Target, a cupin type-2 domain-containing protein: MSSHPFAESFDLEAAFVDVSDYWSPKVVAQVNDQYVKVAKVRGQFVWHDHEHEDELFFVVRGHLKIEYEGGRVVDLPAGSMHVVPRGTLHNPVADDECWIVLIEPVQTKHTGHVESPSTRTIEEQLRGSL

Starting antibody Fv, with heavy (HC) and light (LC) chains each numbered sequentially: VH: QVQLVQSGAEVKKPGASVKVSCKAFGYIKDNLQMHWVRQAPGQGLEWVGWIFNITGRTNYAQKFQGRVTMTRDTSISTAYMELSRLRSDDTAVYYCARQTYERGALDIWGQGTMVTVSS VL: DIQMTQSPSSVSASVGDRVTIACRASESVRKYLNWYQQRPGKAPQLLIYAADELESGVPSRFSGSGSGTDFTLTINSLQPEDFATYYCQQQKGIRVTFGGGTKLEIK

Here is the predicted structure of the unmutated complex.
């Protein structure tokens, strides 16, 4: 039985040090079928949904807003959490640099490809954790 | 570099449908949304809608609700726009354009597809 | 939907002139306002995003300013290649909208 690739403890804020691109999540832990990811964000993303995945946002630094259809806005200062339900059209927005943790199923796709220079493949991330 | 290449010009009669394709080439990780924008001769830009490439979720301008369908085939990096029940005032150049996360703007545009609707 | 009003609809200017184009949104779009240049017979090209950020390769004579509802594109020291049509576009709403365009013509 090999060790779990994410068994070592880590400092959460230190996990952001090598995050250089905005909107480029980095996997830092896995719990069952969920990834724990960190990202830095600024500006707005795009209006979108994930048909089959709920997505938890936790704000480490700064202030995140999640805009919903119909004009509803959820404000997330540092220390706040919010779950965006599956199939729900939304757009995350940060007026200034914001540090977030994302918790979502391992199959959740963010860019359609894993070949972004700023986004490591899951295999690469797992290798680095060992 | 990312490039968007659209299908060729179309001539249609009123009442017909047209399906325009937009194939993406190059480094495509940033192709989050594909937008369609049209421009009638001598007129300004008119937004038709977007498709979110990851899930296929769409949103259309109210003017086109019920007449437009946007789809994509991720296996060949191609987006489609189909417009039905064509009228003469649908004569326009139809552009595809991508939205990225870094800019929040339509940074790469296709060359345009002329659709002519005439009786 | 958020309406975008662009003025003037056309302007005549000479090489070397300074030109200012205005764009107004019907409600706040914060800084999510983009500018495009379209030369005759060509697809639009992104000039400015997020109200005031120059796209890569765009000359520094172009600048954008504003936030909320009122935005300005400024072109300093016009060059022959700048005679084109300019569009503003809001990217805040679920549905995108464009301004009516400003045709910049050589005097």
């Amino acid at each position: 039985m090999s060790s779990h690739p994410f068994a070592e403890s880590f400092d959460l804020e230190a996990a952001f040090v090598d995050v250089s691109d905005y909107w480029s999540p980095k996997v830092v832990a896995q719990v069952n079928d969920q990834y724990v990811k960190v990202a830095k964000v600024r500006g707005q993303f795009v209006w979108h949904d994930h048909e089959h995945e709920d997505e938890l946002f936790f704000v480490v630094r700064g202030h995140l807003k999640i805009e919903y259809e119909g004009g509803r806005v959820v404000d997330l200062p540092a220390g706040s959490m919010h779950v965006v339900p599956r199939g729900t059209l939304h757009n995350p927005v940060a007026d200034d640099e914001c540090w977030i943790v994302l918790i979502e199923p391992v199959q959740t796709k963010h860019t359609g490809h894993v070949e972004s220079p700023s986004t490591r493949t899951i295999e690469e991330q797992l290798r680095g954790s060992l | 570099q990312v490039q968007l290449v659209q299908s060729g010009a179309e001539v249609k009669k009123p009442g017909a449908s047209v399906k325009v394709s937009c194939k993406a080439f190059g480094y495509i990780k940033d192709n989050l949304q594909m937008h369609w924008v049209r421009q009638a001769p001598g007129q300004g830009l008119e937004w038709v809608g977007w498709i979110f490439n990851i899930t296929g979720r769409t949103n259309y301008a109210q003017k086109f609700q019920g007449r437009v369908t946007m789809t994509r085939d991720t296996s060949i990096s191609t987006a489609y726009m189909e417009l039905s029940r064509l009228r003469s005032d649908d004569t326009a150049v139809y552009y595809c354009a991508r939205q990225t996360y870094e800019r929040g703007a339509l940074d790469i545009w296709g060359q345009g597809t002329m659709v002519t609707v005439s009786s | 939907d958020i309406q975008m009003t662009q003025s003037p609809s056309s302007v005549s200017a000479s090489v070397g002139d300074r030109v200012t184009i205005a764009c107004r949104a019907s409600e706040s779009v914060r800084k999510y306002l983009n500018w495009y240049q379209q030369r005759p017979g060509k697809a639009p090209q992104l000039l400015i995003y997020a109200a005031d950020e120059l796209e890569s390769g765009v000359p520094s004579r172009f600048s954008g300013s504003g936030s909320g509802t009122d935005f300005t594109l400024t072109i300093n020291s016009l060059q022959p290649e700048d005679f084109a049509t300019y569009y503003c576009q809001q990217q805040k709403g679920i549905r995108v909208t464009f301004g009516g365009g400003t045709k910049l013509e050589i005097k």

All structures and binding outcomes here are computed predictions, with no experiment behind them.

## Variant 1: HC Y101W, LC Y32L

HC Y101W with LC Y32L is expected to make binding neither stronger nor weaker. HC Trp101 covers target Tyr22, Trp23 and Phe45, as the tyrosine does. The smaller LC Leu32 keeps target Gln44 but loses Gly43 and Val93. Neither mutation is kept.

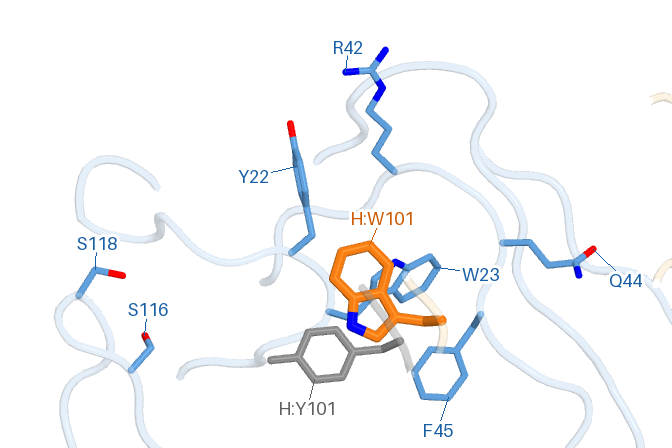
HC Y101W near target Tyr22, Trp23 and Phe45, with the old side chain gray, the new one orange and target residues blue. Dashes in these pictures mark polar contacts in a single prediction; the text goes by what most predictions agree on, which may be fewer bonds.

## Variant 2: HC Q33D, HC N59H

With HC Q33D and HC N59H, predicted binding weakens sharply. HC Gln33 rests on target Val46 and hydrogen-bonds to the Trp47 backbone, while HC Asn59 only grazes target Leu89. The variant cannot be placed reliably and is dropped. Losing the glutamine is the likelier cause, though the pair leaves this unresolved.

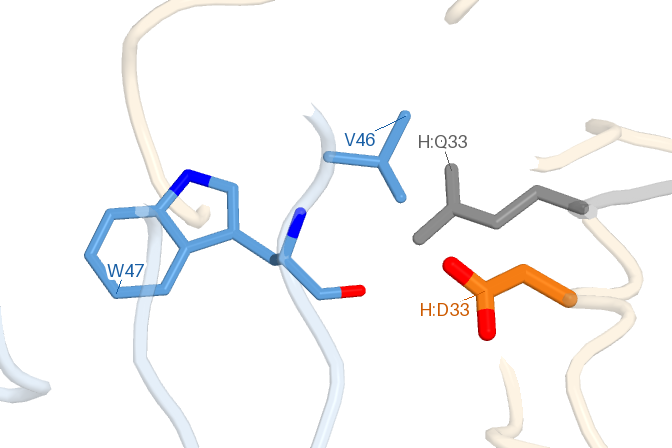
HC Q33D beside target Val46 and Trp47.

## Variant 3: HC I54D, LC Y32W

HC I54D plus LC Y32W is modelled as a probably neutral change. Aspartate loosens the isoleucine's contact with target Lys109 and Thr111, while LC Trp32 retains target Gly43, Gln44 and Val93. HC Tyr101 also loses target Tyr22. The starting design stays.

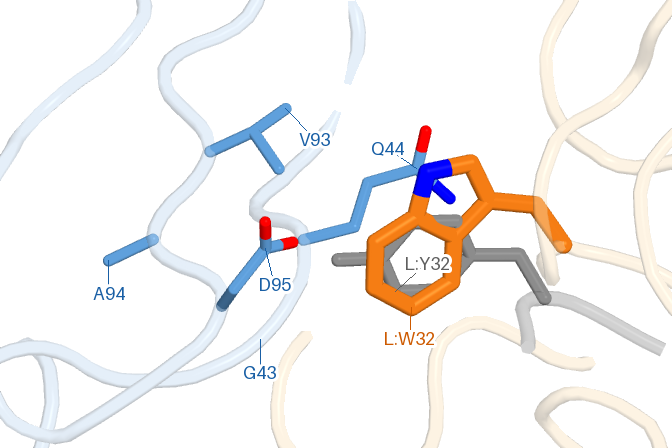
LC Y32W near target Gly43, Gln44 and Val93.

## Variant 4: HC Y101H

The HC Y101H variant is predicted to bind about as well as the start. The smaller ring holds target Trp23 and Phe45 but misses Tyr22, and LC Tyr32 slips off target Val93. A large ring seems dispensable here. Histidine is not adopted.

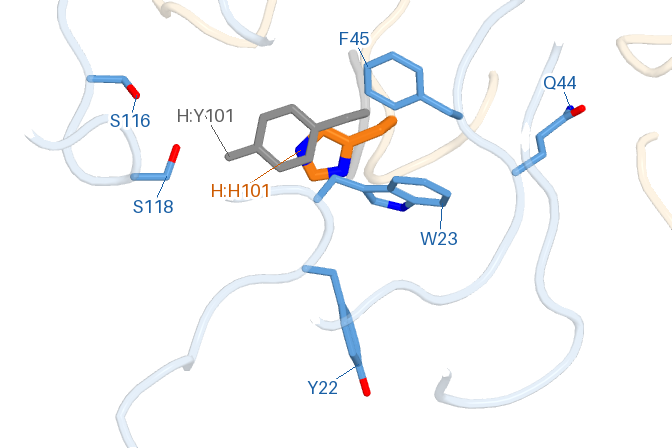
HC Y101H near target Tyr22, Trp23 and Phe45.

## Variant 5: HC F52D

There is reason to expect that HC F52D weakens binding. Packing against target Val46 and His48 gives way to a hydrogen bond with Thr111, and HC Trp50 loses target Leu89. A small charged group probably cannot replace the ring's buried surface. Phenylalanine stays.

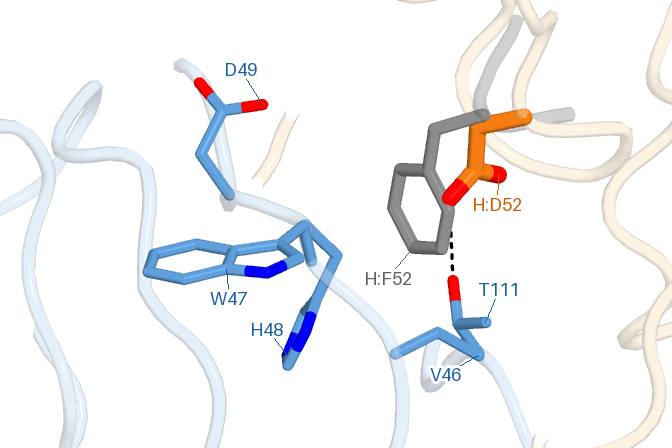
HC F52D among target Val46, His48 and Thr111.

## Variant 6: HC Y101P

With HC Y101P, predicted binding improves. Proline keeps target Trp23 and Phe45, while neighboring HC Glu102 takes over target Tyr22 and gains a backbone-to-backbone hydrogen bond with target Gln44. HC Ile54 loses target Thr111. Proline restricts the backbone and may set the loop in a shape suited to the new bond. This becomes the best design so far.

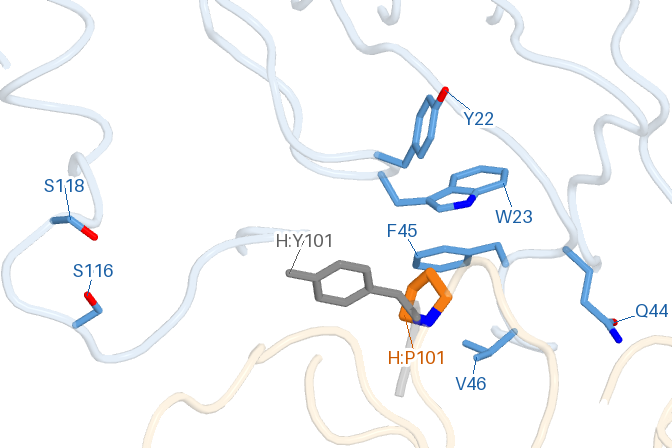
HC Y101P near target Trp23, Gln44 and Phe45.

## Variant 7: HC Q33Y

HC Q33Y is predicted to give a far worse binder than the best design so far. No reliable complex emerges to replace the one in which glutamine meets target Val46 and the Trp47 backbone. Tyrosine may be too bulky for this spot, and is discarded.

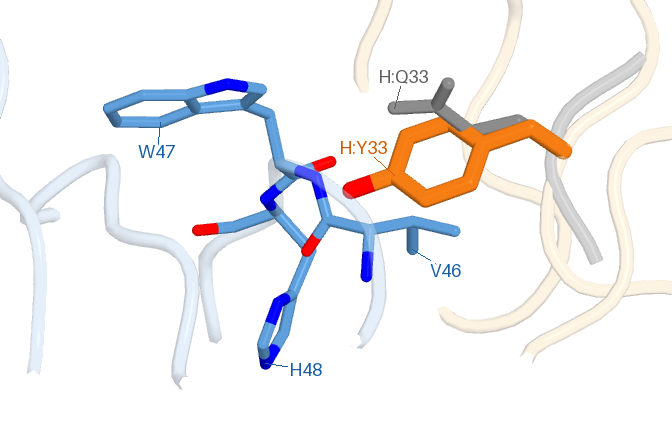
HC Q33Y laid onto the earlier design's pose, beside target Val46, Trp47 and His48.

## Variant 8: LC Y32W

The LC Y32W variant is computed to bind better. In the best design so far, LC Tyr32 only brushes target Gln44, Val93 and Asp95, whereas the broader indole lies against Gly43, Gln44 and Val93. In variant 3, HC I54D may have masked this benefit, or the benefit may depend on HC Pro101. The tryptophan is carried forward.

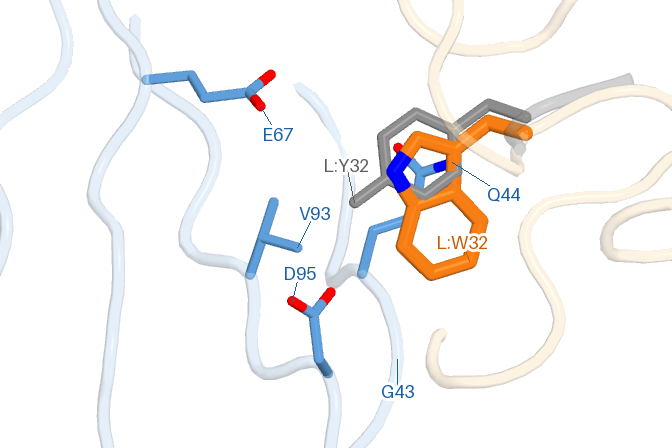
LC Y32W beside target Gly43, Gln44, Val93 and Asp95.

## Variant 9: HC G26L

HC G26L is expected to leave binding about the same. Neither residue holds a lasting contact with the target. The pose shifts: HC Asp30 and HC Asn31 lose hydrogen bonds to the backbones of target Gly112 and Trp23, respectively, and HC Phe52 leaves target Phe45. The contacts do not explain why this costs so little. Glycine stays.

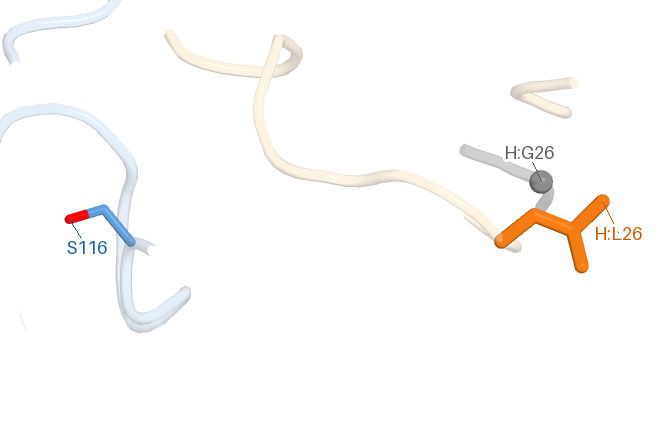
HC G26L with target Ser116.

## Variant 10: HC L32Y, HC E102G

With HC L32Y and HC E102G, modelled binding improves. Neither leucine nor tyrosine at HC 32 engages the target steadily. HC Gly102 keeps the backbone bond to target Gln44 but gives up Tyr22 and a salt bridge to Arg42, while HC Lys29 gains a hydrogen bond to the target Tyr22 backbone. The loops may settle more comfortably, but neither mutation can be credited alone. Both are kept.

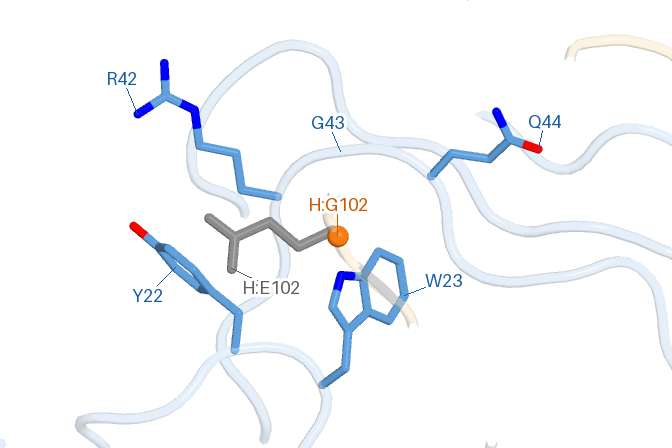
HC E102G near target Tyr22, Arg42 and Gln44.

## Variant 11: HC Q33H

The prediction for HC Q33H is a probably neutral change. Histidine preserves the contact with target Val46 and the bond to the Trp47 backbone, and adds packing against Trp47. Elsewhere, HC Trp50 loses target Leu89 and HC Thr55 loses target His50. Histidine seems to mimic glutamine's reach and hydrogen bonding better than aspartate or tyrosine can. Glutamine stays.

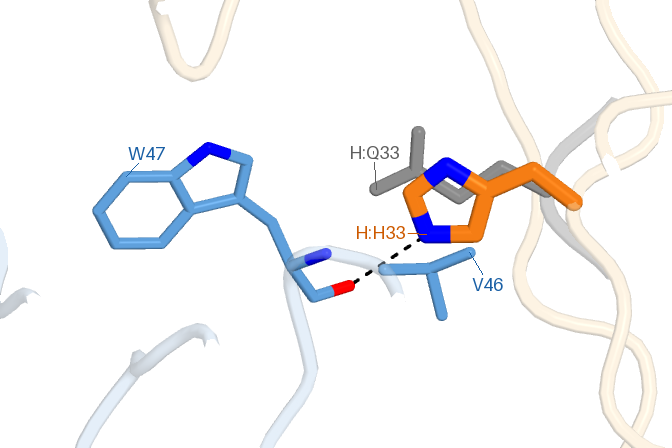
HC Q33H beside target Val46 and Trp47.

## Variant 12: HC G104R

The HC G104R variant is predicted to bind far worse. Glycine only skims target Gln44, whereas arginine presses against it, hydrogen-bonds to it and forms a salt bridge with target Glu67. However, LC Trp32 loses target Gly43, and LC Arg30 loses its salt bridge to target Asp95, though it also escapes the like charge of target Lys65. The added bulk may displace the neighboring LC loop. Arginine is dropped.

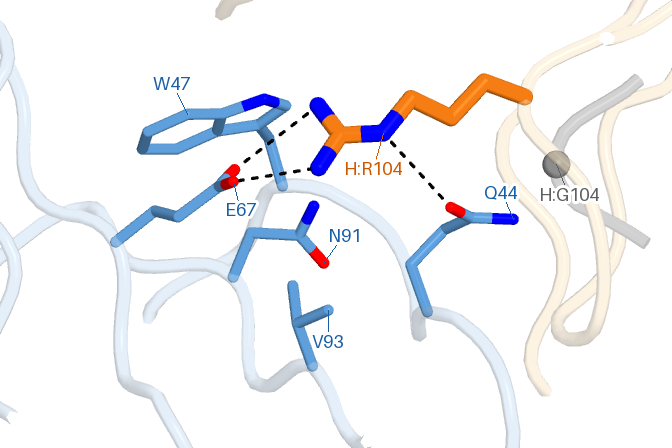
HC G104R near target Gln44 and Glu67.

## Variant 13: LC I94P

There is reason to expect that LC I94P makes binding neither stronger nor weaker. Proline keeps target Trp47 but loses Glu69 and Leu89, while HC Lys29 and HC Thr55 lose target Tyr22 and His50, respectively. New salt bridges, from LC Arg30 to target Glu67 and LC Lys31 to target Asp95, may compensate. Isoleucine stays.

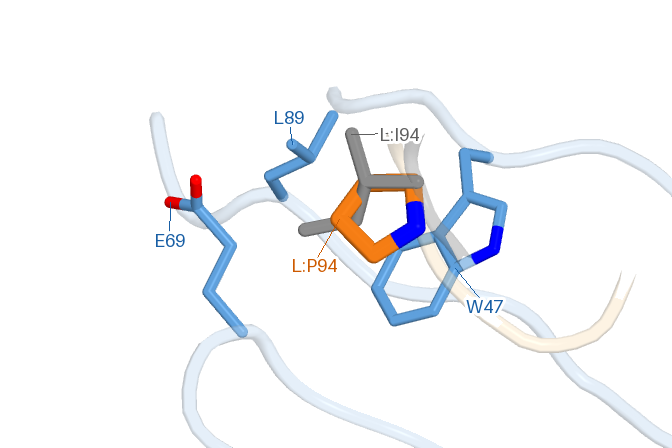
LC I94P near target Trp47, Glu69 and Leu89.

## Variant 14: HC F52Y

With HC F52Y, predicted binding holds steady. Tyrosine still covers target Val46 and His48 but leaves Phe45, and HC Asn31 loses target Gly112. Set against aspartate, this suggests that the ring is what matters. The mutation is not kept.

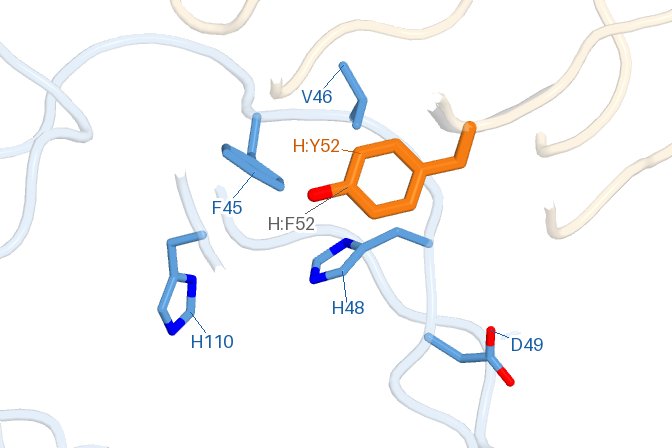
HC F52Y beside target Phe45, Val46 and His48.

## What the target wants

The best design overall carries HC L32Y, HC Y101P, HC E102G and LC Y32W. Its interface is modelled with confidence, and it is predicted to bind far better than the start.

Final design: VH: QVQLVQSGAEVKKPGASVKVSCKAFGYIKDNYQMHWVRQAPGQGLEWVGWIFNITGRTNYAQKFQGRVTMTRDTSISTAYMELSRLRSDDTAVYYCARQTPGRGALDIWGQGTMVTVSS VL: DIQMTQSPSSVSASVGDRVTIACRASESVRKWLNWYQQRPGKAPQLLIYAADELESGVPSRFSGSGSGTDFTLTINSLQPEDFATYYCQQQKGIRVTFGGGTKLEIK

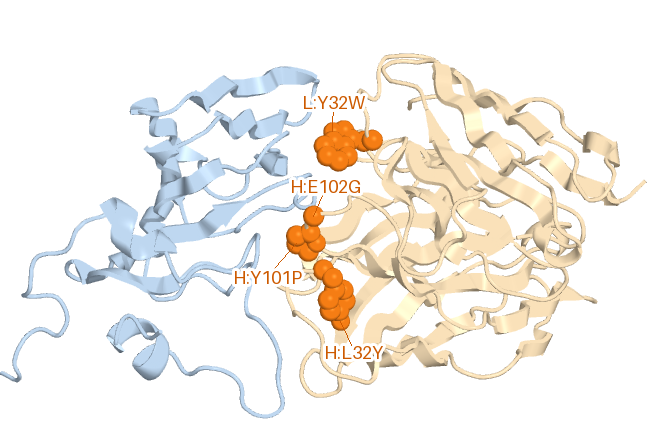
The final complex, with the target pale blue, the binder pale orange and the side chains changed from the start as orange spheres.

The predictions favor a binder that follows target Gln44 to His48, covering its side chains and hydrogen-bonding to its backbone. HC 33 suits a medium-sized hydrogen-bonding residue, glutamine or histidine, and HC 52 suits an aromatic ring. Proline does best among those tried at HC 101, and alongside it tryptophan is preferred at LC 32. HC 102 can bond through its backbone with no side chain at all.

Around this core, HC Trp50 and LC Ile94 cover target Trp47 and Leu89, HC Arg57 pairs with target Asp49, and the backbone of LC 91 to 93 bonds to target Gln44 and Trp47. Of these positions, only LC 94 is tested, and it tolerates proline.

The predictions argue against aspartate at HC 52, arginine at HC 104, and tyrosine or probably aspartate at HC 33. They appear to favor a close fit of the loops over extra salt bridges.